User: The target is ribose-5-phosphate isomerase B: MIFIGCDHGGYELKMEIYNYVKGEMRLDITDMGCFSKDSVDYPDIAEVVAKSVLEKNGVGILICGTGVGISIAANKINGVRCALCSEEYSARMTRKHNDANILALGGRTTGVELAKSIVNTFLTTGFEGGRHQKRVDKISSLEKNSSL

The starting antibody Fv, with each chain numbered sequentially: VH: QVQLVESGGGVVRPGRSLRLSCAASGFTFSKYEMNWVRQAPGKGLEWVAYINVRGNNKYYRDSVKGRFTISRDDSKNTLYLQMNSLRTEDTAVYYCARVWGPTSSDEPVFSSLHVWGLGTTVTVSS VL: DIVMTQSPLSLSVTPGEPASISCRSSQSVESKKGLNYLDWYLQKPGHSPQLLIYLNYVRFSGVPDRFSGSGSGTEYTLKISRVEAEDVGVYYCMQNREFPLTFGQGTKLEIK

Here is the predicted structure of the unmutated complex.
């Protein structure tokens, strides 16, 4: 299950990506907000998308102006591996090697056609497992988890 | 502009039927889960029914189950509530309400009610 | 069914002062991953309800930042840091953890 969210800086790109994933890729996707260009707090959006991804064992897409702030916020949630990608190679490698469960994009820094390409690659690339699982496990252990 | 407008309310005697309509505009109706919520005169809000985006998953409050049927016609951008065997307790303003975000999933994720209609009044009295 | 209980049922506030509304559920509306399936709505006099806050703390677009939600499990609070005249109306909490969706009784907010 795919969850998408943005702040106001990512609103227009989020709508383009939502329509692409539903209409062209024919995948189930849920829009978590925001729903206008009115200012919203991107950490709140990052948190609800992250928790929805973890609850449903799904994948997420988060968009703000540059993608930087929303990716930082998402990565504070234990179990999230959010990758900010500005090109296809990073999207492919983070899926293959890092088992990223959330993609971050910059709505002001990424053209629509490039963003669609990044999203397609992220959603269609599988985790390779094997030796990469060991490194993912080390990332998880850094969370020093005392609660969820 | 995103808008929901209900119609079909009126005054009827107990045991009769009414069909409520909710006309949607300004958004892609077929992407959204829909609800009916009612409010009796001077009372609080009461959820009535839910329908998913494909129309194949529906839930009702117990007091209307078997009497009311929620449906949608995406070609007409319209939500319906067929209300049969009406009782005086069904007297209320009926709102249609759209879930806040678009989804393509058949399973309900959560039902936060962003867009509300203007309401249509149903009065059931003898 | 999950019963939602609001307190107080009526509140009279001097403009500029804070207000706090409590909502308690008969069972947890929080998921194991920490999603709080709890919304806040405002119904202004003569109007349809409007969504203020979803998933406990996410302000809906256009809602002023003086509104905030908090809580977890079975106990939730809506706070208004400085009440304004436009805040008059009836406030409802609602759970959407499971069907049937259920509202609290409402809290009427008035200005002194």
């Amino acid at each position: 299950m795919i969850f998408i969210g943005c702040d106001h800086g990512g609103y227009e790109l989020k709508m383009e990506i939502y329509n692409y994933v539903k209409g062209e890729m024919r995948l189930d996707i849920t829009d978590m907000g925001c729903f206008s260009k009115d200012s919203v707090d991107y950490p709140d959006i990052a948190e609800v998308v992250a928790k929805s991804v973890l609850e449903k064992n799904g994948v997420g897409i988060l968009i703000c102006g540059t993608g930087v702030g929303i990716s930082i916020a998402a990565n504070k949630i234990n179990g999230v591996r959010c990758a900010l990608c500005s090109e296809e190679y990073s999207a492919r490698m983070t899926r293959k090697h890092n088992d990223a469960n959330i993609l971050a994009l910059g709505g002001r820094t990424t053209g629509v056609e490039l963003a669609k390409s990044i999203v397609n690659t992220f959603l269609t690339t599988g985790f390779e497992g094997g030796r990469h699982q060991k490194r993912v496990d080390k990332i998880s252990s850094l969370e020093k988890n005392s609660s969820l | 502009q995103v808008q929901l407008v209900e119609s079909g309310g009126g005054v009827v005697r107990p045991g009769r039927s009414l069909r409520l309509s909710c006309a949607a505009s300004g958004f892609t109706f077929s992407k959204y889960e829909m609800n009916w919520v009612r409010q009796a005169p001077g009372k609080g809000l009461e959820w009535v029914a839910y329908i998913n985006v494909r129309g194949n998953n529906k839930y009702y409050r117990d007091s209307v189950k078997g009497r009311f049927t929620i449906s949608r016609d995406d070609s007409k951008n319209t939500l319906y509530l067929q209300m049969n065997s009406l009782r005086t307790e069904d007297t209320a303003v009926y709102y249609c309400a759209r879930v806040w975000g678009p989804t393509s999933s058949d399973e309900p994720v959560f039902s936060s009610l962003h867009v509300w209609g203007l309401g249509t009044t149903v009065t059931v009295s003898s | 069914d999950i019963v939602m209980t609001q307190s107080p049922l009526s509140l009279s506030v001097t403009p500029g002062e804070p207000a706090s509304i409590s909502c308690r559920s008969s069972q947890s509306v929080e998921s194991k991953k920490g999603l709080n399936y709890l919304d806040w709505y405002l119904q202004k006099p003569g109007h349809s309800p409007q969504l203020l806050i979803y998933l406990n703390y996410v302000r809906f677009s256009g809602v002023p930042d003086r509104f905030s939600g908090s809580g977890s499990g079975t106990e939730y609070t809506l706070k208004i840091s400085r009440v304004e005249a436009e805040d008059v109306g009836v406030y409802y909490c609602m759970q959407n953890r499971e069907f049937p969706l259920t509202f609290g009784q409402g809290t009427k907010l008035e200005i002194k």

Expert: All structures and binding effects here are computed predictions rather than measurements.

User: The starting antibody has no reliable placement on the target, so its contacts are unknown. Should light-chain Ser31Gln, in CDR-L1, bind worse than this parent?

Expert: Yes, it is predicted to bind worse. Its placement is also uncertain, so no contact explains why.

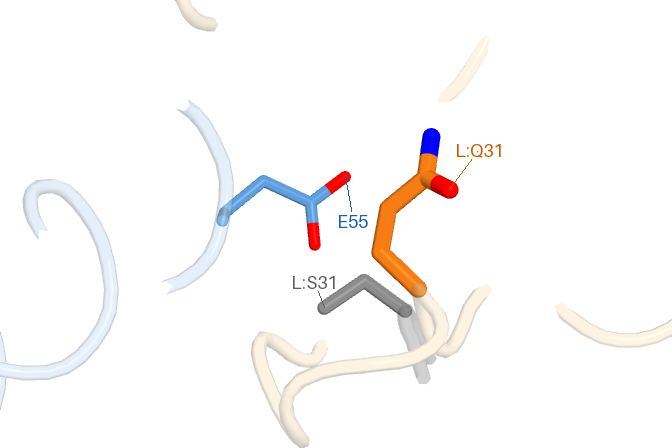
Light-chain Ser31Gln with target Glu55, showing the old side chain in gray, the new in orange and the target in blue. In every panel, a dashed line is a polar contact in that particular model; the discussion ignores those that don't recur across predictions.

User: Does heavy-chain Val109Met with light-chain Leu35Asp/Val58Asn, spanning CDR-H3, L1 and L2, make a better binder?

Expert: No, a worse one is predicted. No binding mode emerges, and the blame cannot be assigned to one substitution.

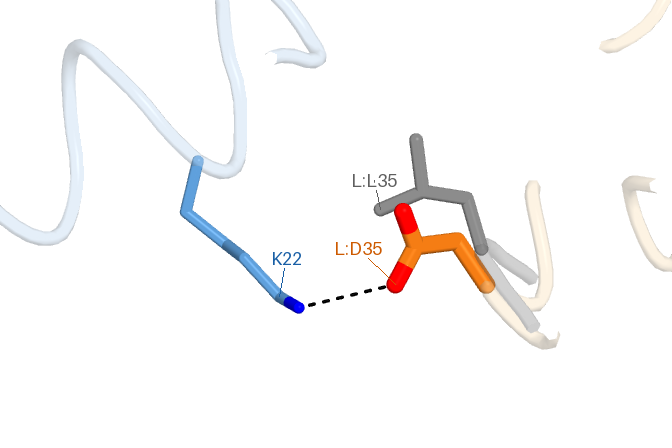
Light-chain Leu35Asp with target Lys22, the parent overlaid on the variant's pose.

User: Rate heavy-chain Ser104Met in CDR-H3, with light-chain Tyr54Phe in the framework, as positive, negative or null for affinity.

Expert: Negative, by prediction. The placement stays unresolved, leaving the cause unknown.

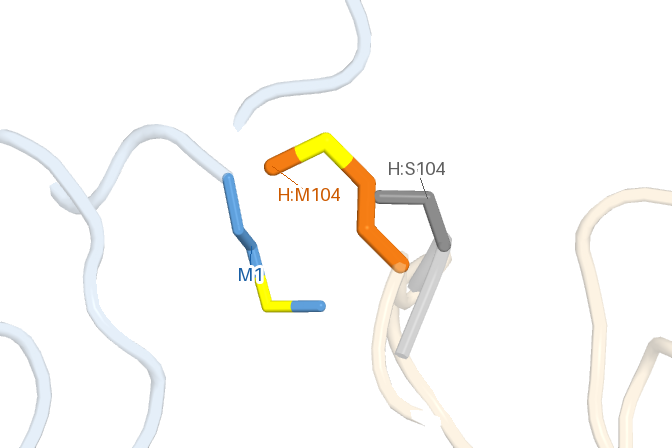
Heavy-chain Ser104Met with target Met1, the parent overlaid on the variant's pose.

User: Should light-chain Tyr57Lys, in CDR-L2, bind worse than the parent?

Expert: No, it is predicted to bind far better, and it becomes the parent. The antibody now has a defined position, with the lysine lying against target Glu47 and forming a salt bridge. A positive charge probably suits this acidic stretch of helix better than an aromatic ring.

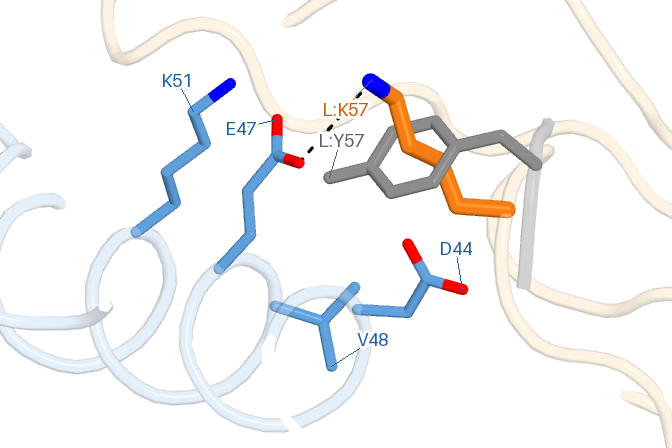
Light-chain Tyr57Lys with target Asp44, Glu47, Val48 and Lys51.

User: Heavy-chain Phe110, in CDR-H3, rests on target Met32. Does Phe110Lys improve binding?

Expert: No, predicted binding is far worse, and the placement becomes uncertain again. The methionine likely needs a nonpolar partner, and burying a charge there would be costly.

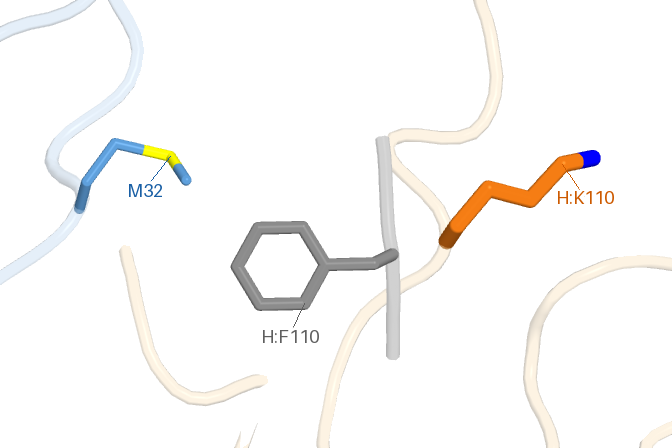
Heavy-chain Phe110Lys with target Met32.

User: Light-chain Ser31 hydrogen-bonds to target Glu55. How do you rate Ser31His?

Expert: Strongly negative for predicted affinity, with no dependable binding mode. Since glutamine also fares worse, this position may need a small side chain.

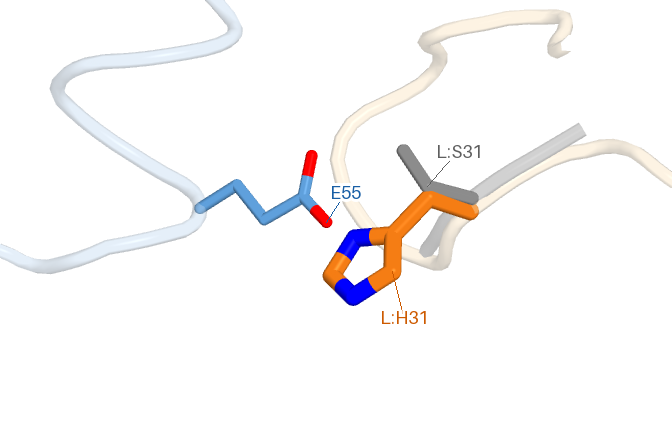
Light-chain Ser31His with target Glu55.

User: Heavy-chain Val109 touches target Thr30. Should Val109Tyr weaken binding?

Expert: No, it is expected to bind about the same, so valine stays. The tyrosine reaches target Phe3, Ser52 and Lys56, hydrogen-bonding to Ser52. However, heavy-chain Pro102, Thr103 and Ser104 lose hydrogen bonds to the target strand from Ile29 to Asp31, which may cancel the gain.

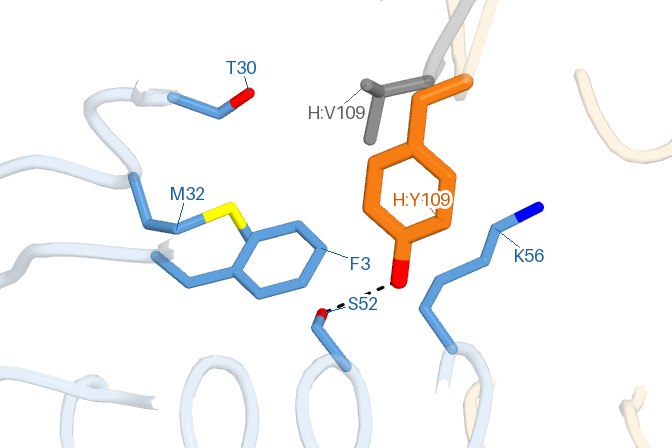
Heavy-chain Val109Tyr with target Phe3, Thr30, Ser52 and Lys56.

User: Light-chain Leu35 sits against target Val48 and Lys51. Does Leu35Lys make a better binder?

Expert: No, a far worse one is predicted, and it no longer docks convincingly. The substitution probably sacrifices nonpolar packing while bringing a positive charge close to target Lys51.

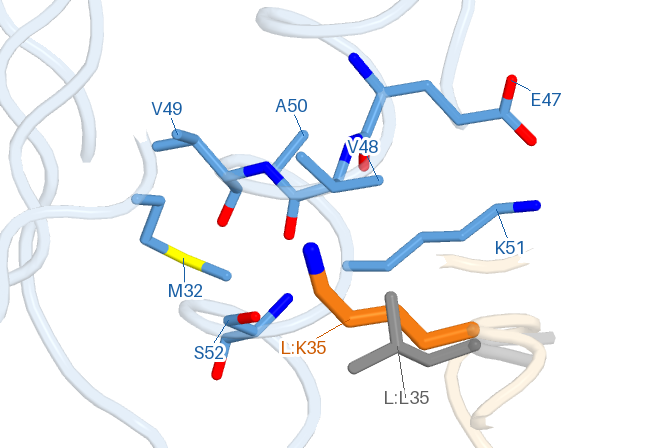
Light-chain Leu35Lys overlaid on the parent's pose, with target residues including Glu47, Val48 and Lys51.

User: Heavy-chain Trp100, in CDR-H3, covers target Thr30, Asp31, Met32 and Phe35. Is Trp100Tyr positive, negative or null?

Expert: Null, by prediction, so the parent stands. The tyrosine touches only target Phe35. Light-chain Tyr37 gains contact with target Glu55, while light-chain Tyr54 loses target Phe35. The tryptophan's broad coverage appears dispensable.

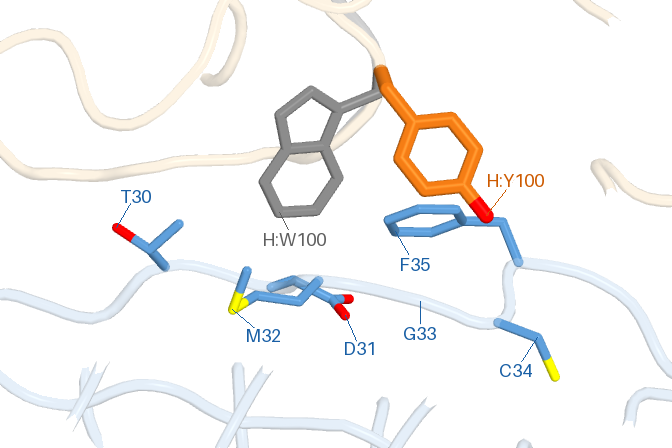
Heavy-chain Trp100Tyr with target Thr30 through Phe35.

User: Light-chain Ser61, in CDR-L2, hydrogen-bonds to target Ser36 and Asp38. Should Ser61Arg bind worse?

Expert: Yes, worse binding is expected. The arginine leans on target Ser36 but keeps neither hydrogen bond and forms no salt bridge with Asp38. A short hydroxyl seems to fit this loop better than a long charged side chain.

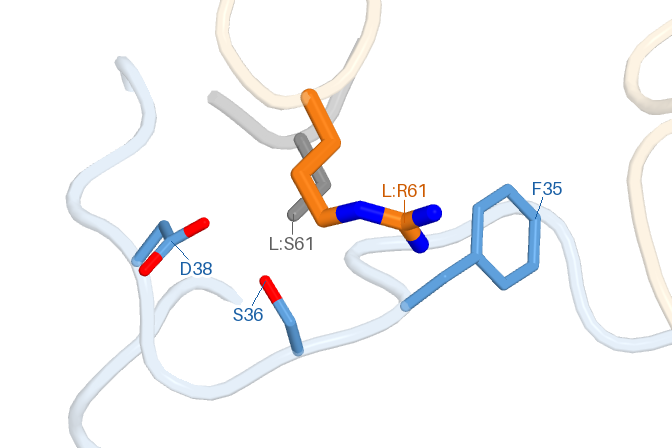
Light-chain Ser61Arg with target Phe35, Ser36 and Asp38.

User: Heavy-chain Trp100 still spans target Thr30 to Met32, plus Phe35. Does Trp100Pro improve binding?

Expert: Yes, it is predicted to, and this variant becomes the parent. Like tyrosine, proline touches only target Phe35, so contacts do not explain its advantage. Its restricted backbone may help hold CDR-H3 in a binding shape.

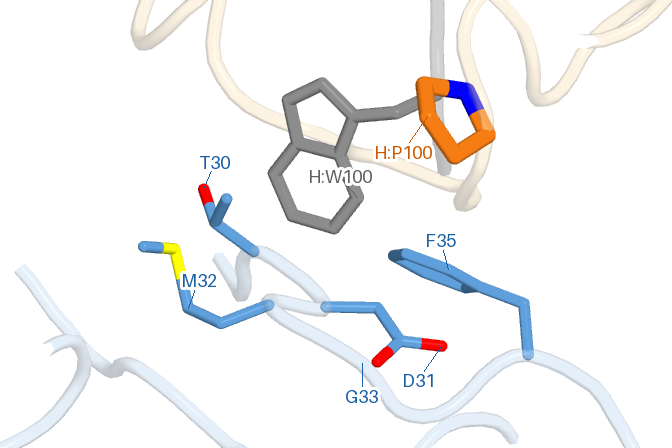
Heavy-chain Trp100Pro with target Thr30, Asp31, Met32 and Phe35.

User: Heavy-chain Val109 now meets target Phe3 and Thr30. Rate Val109Gln for affinity.

Expert: The predicted effect is null, and valine is retained. Glutamine keeps both contacts, and heavy-chain Ser105 picks up target Met1. Given the tyrosine result too, this position seems tolerant of size and polarity.

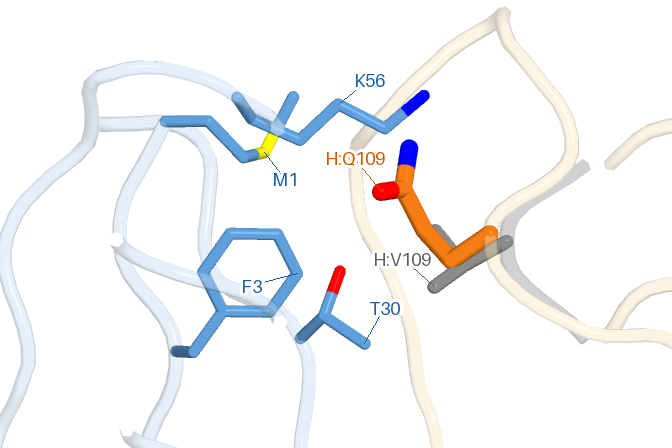
Heavy-chain Val109Gln with target Met1, Phe3, Thr30 and Lys56.

User: Heavy-chain Lys31, in CDR-H1, hydrogen-bonds to target Asn19, while heavy-chain Ser111, in CDR-H3, has no lasting target contact. Should Lys31Asp/Ser111Val bind worse?

Expert: No, it is predicted to bind far better, and both substitutions carry forward. The aspartate forms a salt bridge with target Lys22, while the valine makes no consistent contact. Heavy-chain Thr103 gains a hydrogen bond to the backbone of target Ile29 and contact with Thr30, and heavy-chain Val109 reaches target Met32. The charge reversal may turn repulsion into attraction, and the new valine may brace the loop, but their contributions cannot be separated.

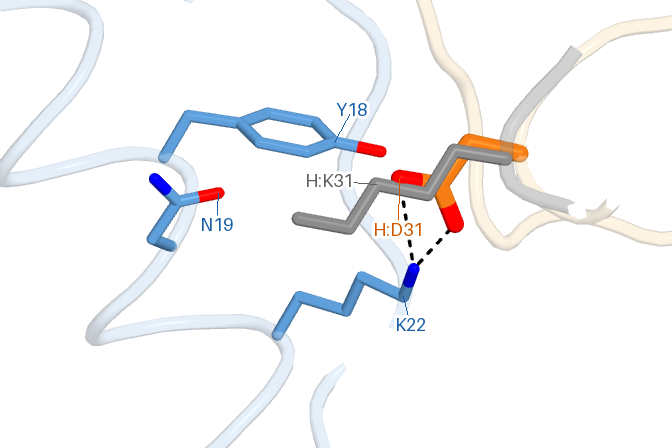
Heavy-chain Lys31Asp with target Tyr18, Asn19 and Lys22.

User: Heavy-chain Arg54 and Asn57, in CDR-H2, and His114, in CDR-H3, lack persistent target contacts. Does Arg54Lys/Asn57Lys/His114Gly make a better binder?

Expert: Yes, by prediction, and it becomes the parent. The new residues do not steadily engage the target either, although light-chain Lys57 now also touches target Asp44. The benefit may be indirect, through loop shape or overall charge, and no single substitution can be credited.

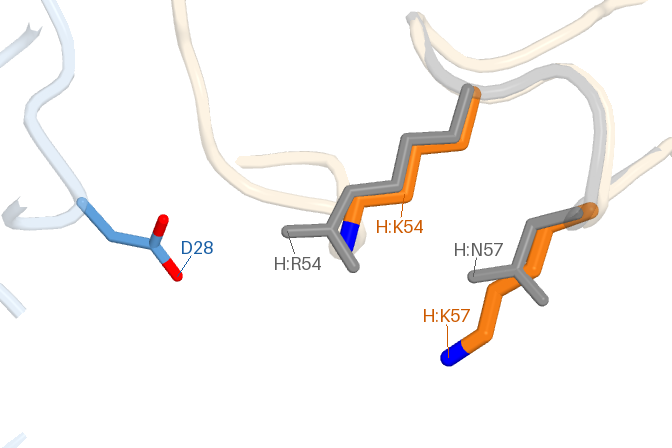
Heavy-chain Arg54Lys/Asn57Lys with target Asp28.

User: Light-chain Leu35 contacts target Val48 and Lys51, while light-chain Asn96, in CDR-L3, has no regular target partner. How does Leu35Val/Asn96Ser rate?

Expert: Null for predicted affinity, so the parent stays. The valine keeps target Lys51 but loses Val48, and the serine finds no partner. A smaller nonpolar residue seems acceptable at light-chain position 35, unlike lysine.

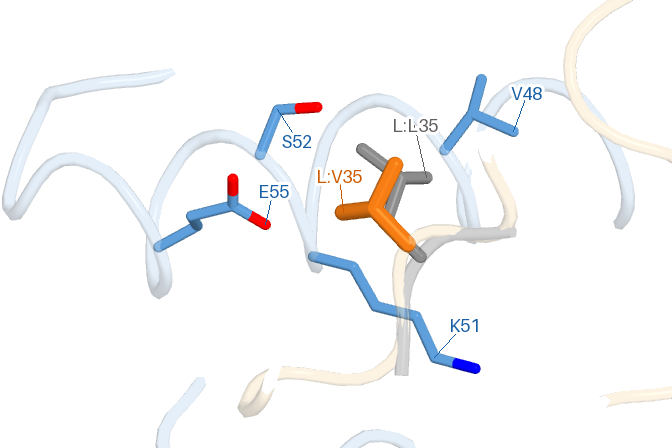
Light-chain Leu35Val with target Val48, Lys51, Ser52 and Glu55.

User: Which design ranks best overall?

Expert: It combines light-chain Tyr57Lys with heavy-chain Lys31Asp/Arg54Lys/Asn57Lys/Trp100Pro/Ser111Val/His114Gly. Its interface is confidently modelled, and it is predicted to bind far better than the start. Its sequence is: VH: QVQLVESGGGVVRPGRSLRLSCAASGFTFSDYEMNWVRQAPGKGLEWVAYINVKGNKKYYRDSVKGRFTISRDDSKNTLYLQMNSLRTEDTAVYYCARVPGPTSSDEPVFVSLGVWGLGTTVTVSS VL: DIVMTQSPLSLSVTPGEPASISCRSSQSVESKKGLNYLDWYLQKPGHSPQLLIYLNKVRFSGVPDRFSGSGSGTEYTLKISRVEAEDVGVYYCMQNREFPLTFGQGTKLEIK

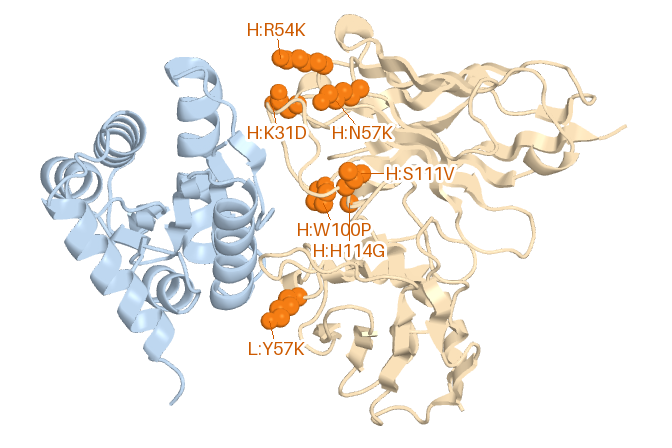
The final complex, with the target pale blue, the binder pale orange and side chains that differ from the start as orange spheres.

User: What does this target want from a binder?

Expert: The predictions favor complementary charges: light-chain Lys57 against target Glu47 and, though never tested alone, heavy-chain Asp31 against target Lys22. Light-chain Arg59 also pairs with target Asp41.

In CDR-H3, they favor heavy-chain Pro100 beside target Phe35, nonpolar heavy-chain Phe110 on target Met32, and hydrogen bonds from heavy-chain Pro102 through Ser104 to the target's Ile29 to Asp31 strand. Heavy-chain position 109 is more forgiving.

On the light chain, they favor small hydrogen-bonding serines at 31 and 61, facing target Glu55 and Ser36, and leucine or valine at 35, against target Lys51. They argue against enlarging those serines or placing lysine at heavy-chain 110 or light-chain 35.